Side-chain changes in a minibinder against a hemerythrin-like protein

A phenylalanine at the start of a helix, just beyond a loop of small, mostly nonpolar residues, marks the site considered here. The target is a hemerythrin-like metal-binding protein from Sporomusaceae, and the binder is a helical minibinder of 90 residues.

Target sequence: MAFFKWDEAYSTNVQEFDNDHKKLIDLFNGVYKQVFECEDLEEERALTHQTLVELLEYVKYHFTAEEELMIKFNFPQYVEHKKEHEYYIQEVNKFLEQHNEGVVALSFPTFMFLKEWITKHIMVRDKSYGKFFNDSGIN

Starting binder sequence: SILEYLENFSEEGAEEGLIAFHYKLENKKEPITMDDIIAYLKVIKRKYDSGEISKRTARHLIEIVYYIALKRGHPKKELQEAVKRYGGIQ

Co-folded model of the target and the binder:
Amino acid sequence: MAFFKWDEAYSTNVQEFDNDHKKLIDLFNGVYKQVFECEDLEEERALTHQTLVELLEYVKYHFTAEEELMIKFNFPQYVEHKKEHEYYIQEVNKFLEQHNEGVVALSFPTFMFLKEWITKHIMVRDKSYGKFFNDSGIN
Amino acid sequence: SILEYLENFSEEGAEEGLIAFHYKLENKKEPITMDDIIAYLKVIKRKYDSGEISKRTARHLIEIVYYIALKRGHPKKELQEAVKRYGGIQ
């Protein structure tokens, strides 16, 4: 059973972003499986770090795509949404700093944090733009 | 309680169990003392030593305990020492 399952409740009603969100969830699950099945602590630590960096880069790409569309169509809450994107990136970077310390790899808590973070972003903020874009003729 | 949850923790369905443990510990309204943390680590180690849970599952339980204790403000060096002393599965 996948750790992070797509749910139709996550749909923004904007096909491009639903596809991005599904791809993000698939990448997350693939990475999580590799880390969770890892038996060596130092291998787990290294793989978690490398994979978190890669996942973060995809999230930044996705946030940029959202922001560009918001600018193009004059989304009224663009400034607020961008600030939230920046806050979420900062929180992930803080986790990355903590991941490389001490006697624990922090792998499972990191994936719990990321799952909640992705879910909140989709459910709270990304769904809010769906109606706006649909009213503007974007589906 | 947290201790009862850990005592009943099963390798079967461990992923769902880890998720539930994370939320249960994170949402605990009472303070989590260093004595509590040590007690959690001891149960985890006992279950690992007995073969009830795998090394990987024990490590993830320890990760959750360590992370939540950090968030609650416990000093990092004390937590690292506790994990070394009471959670020695690594």

All structures and outcomes are computed, reflecting the predicted quality of the interface without support from any experiment. Each variant is built on and compared with the baseline, the best design up to that point. Initially, the binder's second and fourth helices flank that phenylalanine, target Phe108, and its fifth helix reaches the loop.

The first variant has tryptophan in place of Ile19, glutamine in place of Lys76 and tyrosine in place of Gln90. Ile19 rests against target Phe3, Phe108 and Met112, Lys76 forms a salt bridge with target Glu101, and Gln90 grazes target Leu41. Predicted affinity is lower, and the changes are dropped. Trp19 adds contact with target Lys115 and a hydrogen bond to target Tyr32, while Tyr90 meets target Leu41 and Val104. Loss of the salt bridge may outweigh these gains, although no change is isolated.

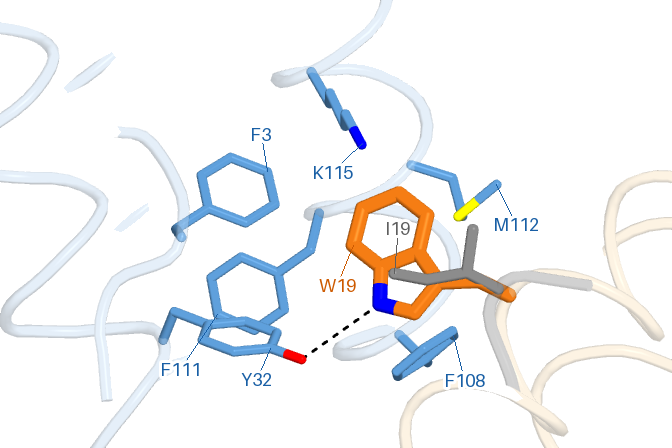
Tryptophan (orange) in place of Ile19 (gray), with target residues including Phe3, Tyr32, Phe108 and Met112 in blue. In every panel, a dashed line is a polar contact in that particular model; a bond that most other predictions lack is treated as absent in the text.

Tyrosine in place of Leu18 alters a side chain lying against target Phe36 and Phe108. The calculation disfavors it. Tyr18 touches the same rings, so the contacts offer no clear explanation.

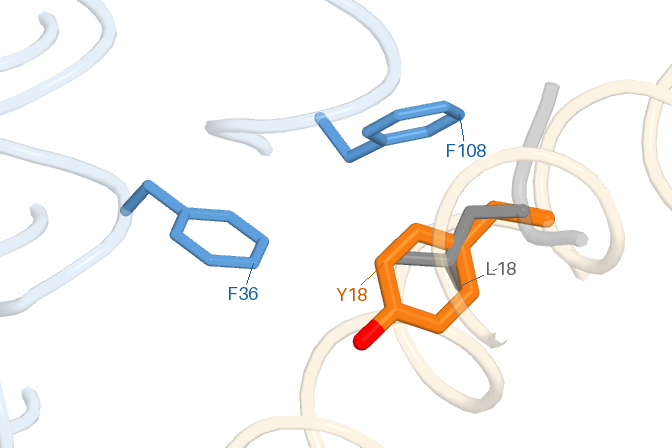
Tyrosine in place of Leu18, beside target Phe36 and Phe108.

The next variant combines isoleucine in place of Tyr23, glutamate in place of Tyr66 and phenylalanine in place of Tyr67. Tyr23 touches target Met112 and hydrogen-bonds to target Glu116, while Tyr66 and Tyr67 together cover target Phe95, Val104, Leu106 and Pro109. The variant is far inferior by the score and cannot be placed reliably on the target. A charge introduced against a nonpolar patch is one possible cause.

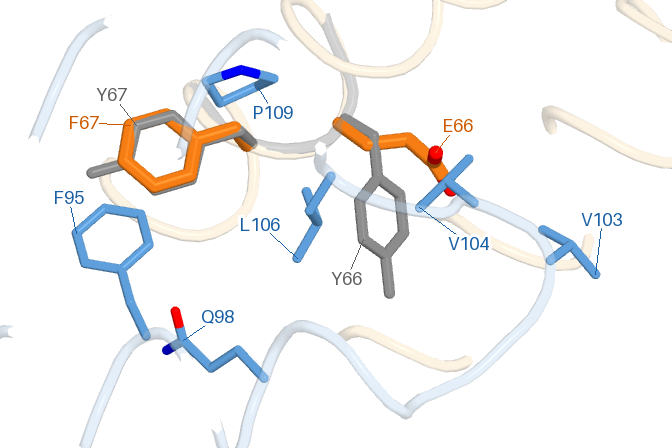
Phenylalanine in place of Tyr67 and glutamate in place of Tyr66, overlaid on the baseline pose near target Phe95, Val104, Leu106 and Pro109.

Leucine in place of Glu63 removes a carboxylate that sits near the like charge of target Glu44. Glu63 also touches target Leu106 and Pro109 and hydrogen-bonds to the backbone of target Ser107 and Phe108. This design is predicted to bind much more weakly, and its position is uncertain. The backbone bonds, which a leucine side chain cannot make, probably matter more than relief of the repulsion.

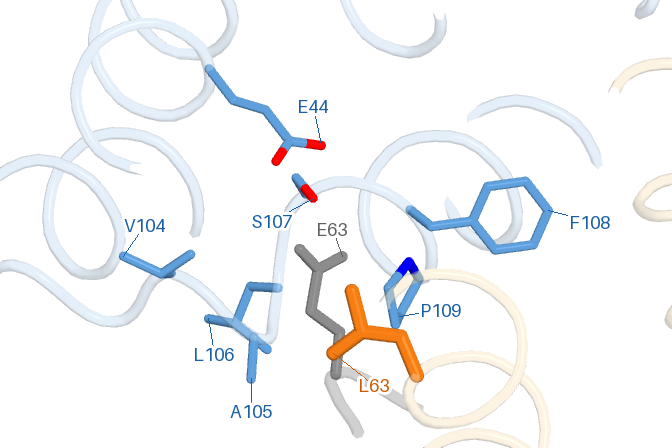
Leucine in place of Glu63, with target Glu44 and Val104 through Pro109.

Histidine in place of Glu63 offers a polar ring to the same stretch of target backbone. Predicted affinity is much lower. His63 lies against target Val104 and Ala105 and bonds to the Ala105 backbone, giving up the bonds to target Ser107 and Phe108. Polarity alone appears insufficient without suitable geometry.

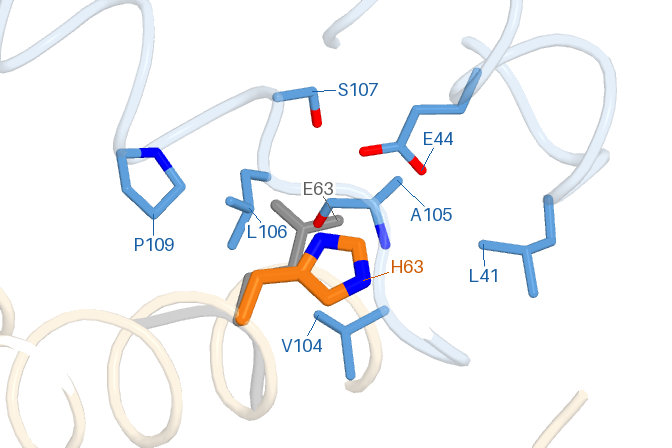
Histidine in place of Glu63, near target Glu44, Val104, Ala105 and Ser107.

Threonine in place of Ile64 shortens a side chain that touches target Phe108. The variant is about level by the score and is not retained. Thr64 only skims target Phe108 and Pro109, suggesting that close packing from this position contributes little.

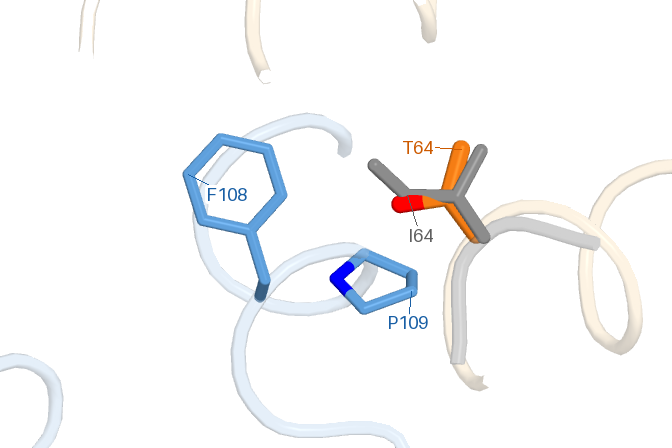
Threonine in place of Ile64, beside target Phe108 and Pro109.

Another variant carries aspartate in place of Glu15, lysine in place of Tyr23 and methionine in place of Glu63. On the target, Glu15 contacts Tyr32 and Phe36, Tyr23 contacts Met112 and Glu116, and Glu63 holds the backbone of Ser107 and Phe108. The combination is strongly disfavored by the calculation, which yields no dependable complex. Methionine's inability to keep the backbone bonds could account for this, though the other changes may contribute.

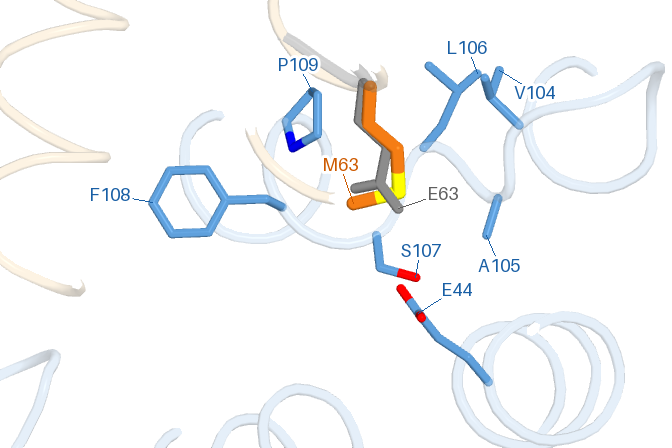
Methionine in place of Glu63, overlaid on the baseline pose near target Glu44, Ser107 and Phe108.

Methionine in place of Gln90 changes the binder's C-terminal residue, which lightly brushes target Leu41. Predicted affinity is essentially unchanged, and the baseline stands. Met90 makes equally marginal contact, as might be expected at the edge of an interface.

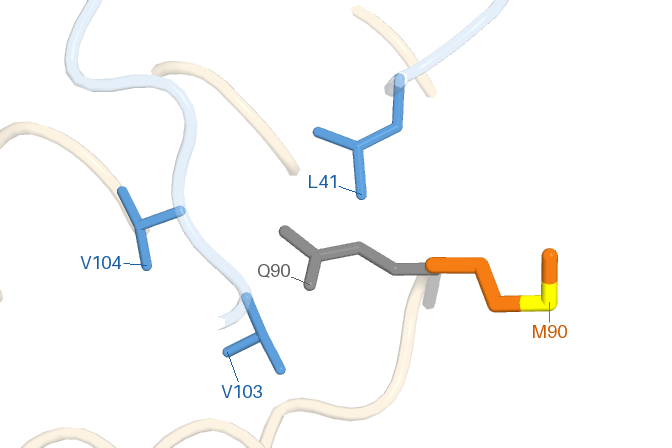
Methionine in place of Gln90, with target Leu41, Val103 and Val104.

Aspartate in place of Arg56 reverses the charge of a residue that bonds to the backbone of target Phe36 and leans on target Glu37. Much weaker binding is predicted, with no trustworthy placement. A short acidic side chain probably loses the backbone bond and is repelled by target Glu37 and Glu39.

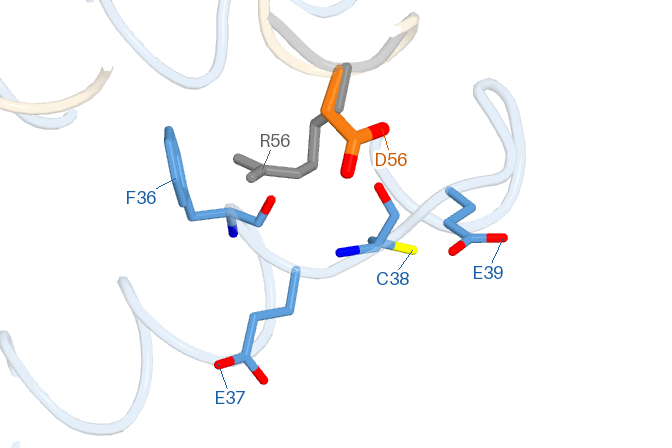
Aspartate in place of Arg56, overlaid on the baseline pose beside target Phe36 through Glu39.

The next variant has methionine in place of Ile19, lysine in place of Glu26 and glutamine in place of Glu63. Ile19 contacts target Phe3, Phe108 and Met112, Glu26 lies near target Glu116, and the backbone-bonding Glu63 lies near target Glu44. Predicted affinity is higher, and all three changes enter the baseline.

Met19 now reaches target Phe111, Met112 and Lys115, and Lys26 forms a salt bridge with target Glu116. Gln63 keeps the backbone bonds and adds hydrogen bonds to target Glu44, Ser107 and the Ala105 backbone. Glutamine has nearly the shape of glutamate, but its neutral amide donates as well as accepts hydrogen bonds. Elsewhere, binder Lys71 pairs with target Glu91, while the fifth helix loses contacts with target Val103. Turning repulsions into attractions plausibly explains the gain, but no single change can be credited.

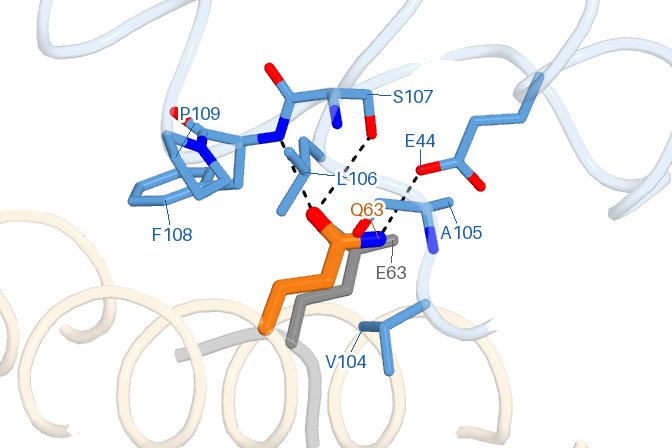
Glutamine in place of Glu63, with target Glu44 and Val104 through Pro109.

Glutamate in place of Leu18, arginine in place of Lys26 and glutamine in place of Arg56 are then made together. Leu18 touches target Phe108, while Lys26 and Arg56 form salt bridges with target Glu116 and Glu39, respectively. By the score the result is far inferior, and its binding mode is unresolved. A charge beside target Phe108 and the loss of the Arg56 salt bridge are both plausible causes.

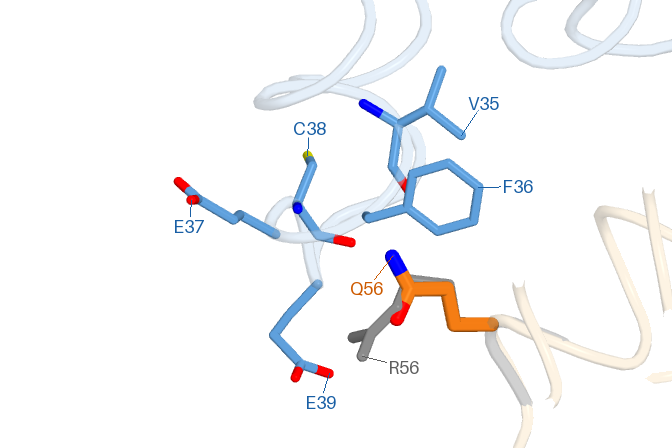
Glutamine in place of Arg56, overlaid on the baseline pose beside target Val35 through Glu39.

Aspartate in place of Tyr23 removes a ring resting on target Met112 and Glu116. The variant is predicted to bind more tightly and becomes the baseline. Asp23 scarcely reaches target Met112, while binder Arg56 gains contact with target Phe36 and bonds to the backbone of target Glu37 and Cys38. The local contacts do not explain the gain, though removing the ring may let the binder settle differently.

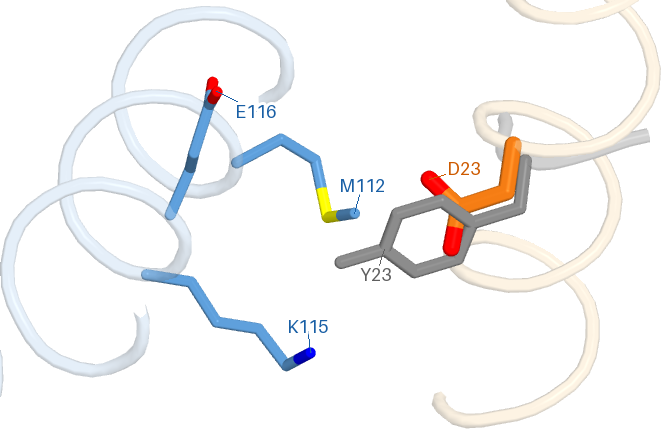
Aspartate in place of Tyr23, near target Met112, Lys115 and Glu116.

A further variant has tyrosine in place of Arg56, methionine in place of Gln63 and tyrosine in place of Ile64. Arg56 engages target Phe36 through Glu39, Gln63 bonds to target Glu44 and the backbone around Ser107, and Ile64 touches target Phe108. The calculation strongly disfavors it and finds no reliable arrangement. Lost polar bonds at positions 56 and 63 are a likely cause, perhaps with crowding at 64.

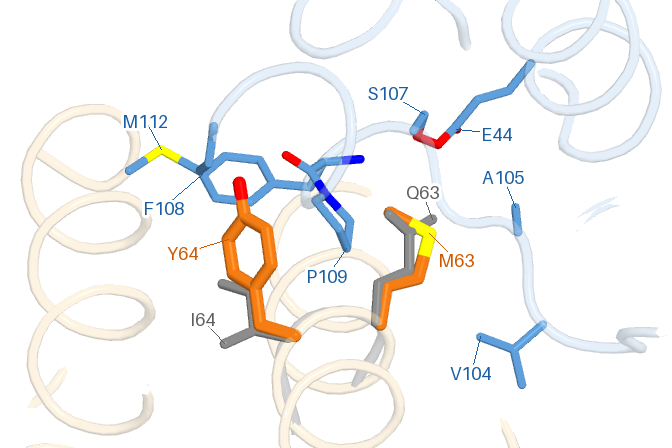
Methionine in place of Gln63 and tyrosine in place of Ile64, overlaid on the baseline pose near target Glu44, Ser107, Phe108 and Met112.

Tyrosine in place of Arg59 replaces a residue that lies along target Leu41 and forms a salt bridge with target Glu44. Predicted affinity is far lower. Tyr59 keeps the Leu41 contact, touches target Ala105 and bonds to its backbone, but the salt bridge disappears, and binder Arg56 loses its hold on target Glu37 and Glu39. This acidic region appears to prefer a positive charge.

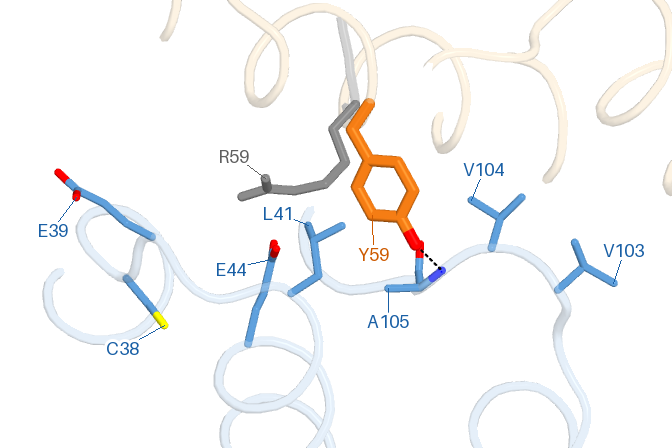
Tyrosine in place of Arg59, near target Glu39, Leu41, Glu44 and Ala105.

Tyrosine in place of His22 enlarges a ring that contacts target Met112. The calculation has no clear preference, so histidine stays. Tyr22 adds contact with target Phe108, a gain possibly offset as binder Arg56 and Tyr67 lose packing against target Glu37 and Leu106, respectively.

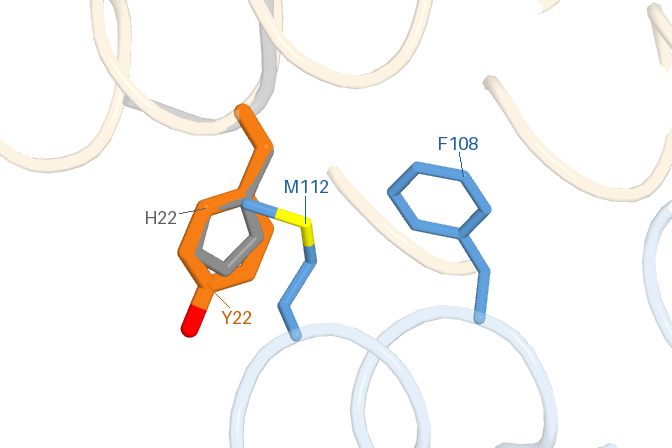
Tyrosine in place of His22, beside target Phe108 and Met112.

Tyrosine in place of Gln63 is next combined with glutamine in place of Lys76 and arginine in place of Gln80. Gln63 bonds to target Glu44 and the backbone around Ser107, Lys76 pairs with target Glu101, and Gln80 grazes target Glu101 through Val103. The design is predicted to bind far more weakly. Tyr63 still bonds to target Glu44 but no longer to the backbone, Gln76 lacks the salt bridge, and Arg80 rests on target Val103. Either loss could contribute.

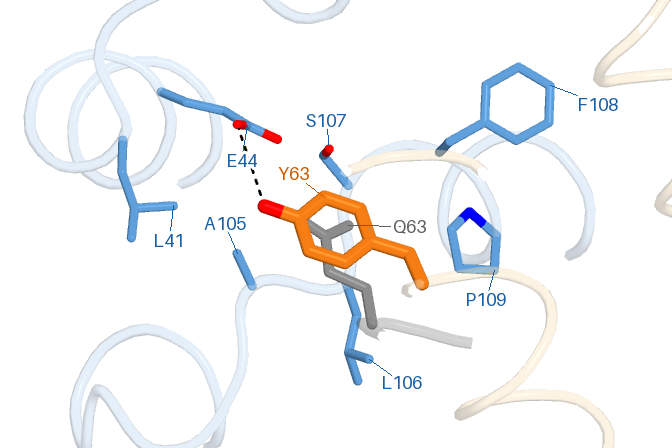
Tyrosine in place of Gln63, near target Glu44, Ala105, Ser107 and Pro109.

Lysine in place of Gln63 puts a positive charge where the amide links target Glu44 to the target backbone. This variant is greatly inferior by the score and has no well-defined position. Lysine could in principle pair with Glu44, but it cannot accept hydrogen bonds from backbone NH groups, which seems to be the central task here.

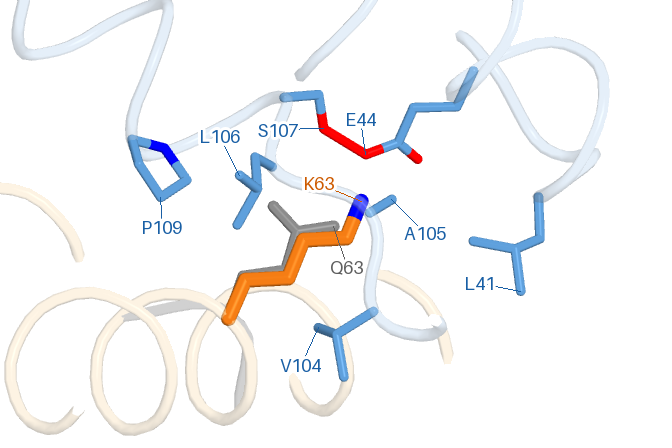
Lysine in place of Gln63, overlaid on the baseline pose near target Glu44, Ala105 and Ser107.

Another variant has arginine in place of Lys26, phenylalanine in place of Ile64 and alanine in place of Tyr67. Lys26 pairs with target Glu116, Ile64 touches target Phe108, and Tyr67 covers target Phe95, Leu106 and Pro109. Predicted affinity is much lower. Phe64 spreads over target Phe108, Pro109 and Met112, but Arg26 hardly reaches Glu116 and Ala67 retains only the Pro109 contact. Binder Leu18 and Met19 also lose contacts. Reduced nonpolar cover, the missing salt bridge and displacement by Phe64 may each play a part.

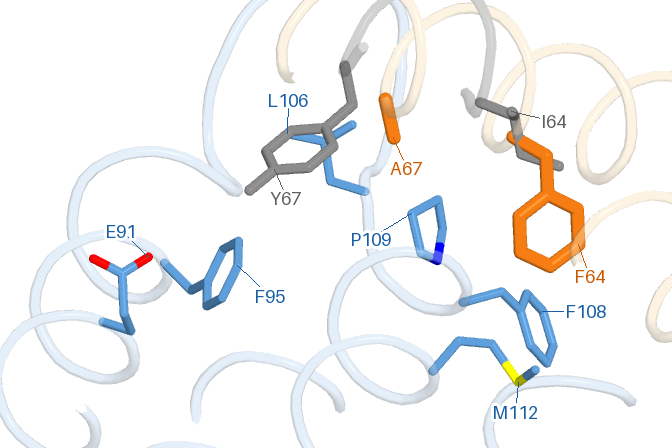
Alanine in place of Tyr67 and phenylalanine in place of Ile64, near target Phe95, Leu106, Phe108 and Pro109.

The best design overall carries methionine in place of Ile19, aspartate in place of Tyr23, lysine in place of Glu26 and glutamine in place of Glu63. It is far superior to the starting design by the score, and its interface is modelled with confidence.

Final binder sequence: SILEYLENFSEEGAEEGLMAFHDKLKNKKEPITMDDIIAYLKVIKRKYDSGEISKRTARHLIQIVYYIALKRGHPKKELQEAVKRYGGIQ

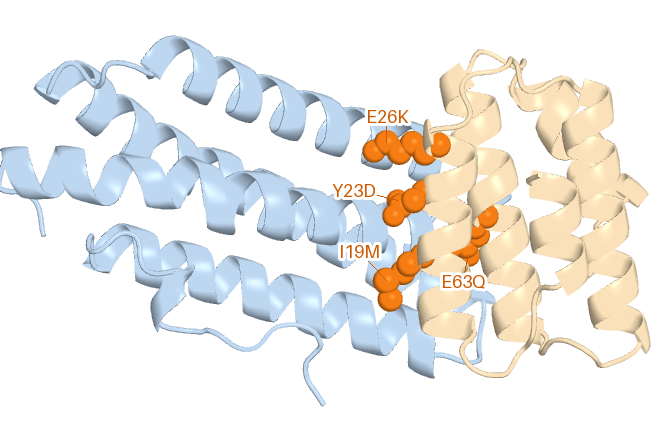
The final complex, with the target pale blue, the binder pale orange and the side chains that differ from the start as orange spheres.

Against this target, the predictions favor a binder anchored by polar side chains on its fourth helix. Position 63 is best served by a residue shaped to accept hydrogen bonds from the backbone of target Ser107 and Phe108, and glutamine does so while also bonding to target Glu44. Arginines at 56 and 59 suit target Glu39 and Glu44, and lysines at 26, 71 and 76 meet target Glu116, Glu91 and Glu101. Nonpolar cover comes from binder Leu18, Met19, His22 and Ile64 around target Phe108 and Met112, and from binder Tyr66 and Tyr67 around target Leu106.

The calculation prefers aspartate to tyrosine at 23 and is indifferent to tyrosine at 22, threonine at 64 and methionine at 90. It argues against leucine, histidine or lysine at 63, aspartate at 56, and tyrosine at 18 or 59. Methionine or tyrosine at 63, loss of Lys76 and loss of the rings at 66 or 67 are also suspect, although they appear only alongside other changes.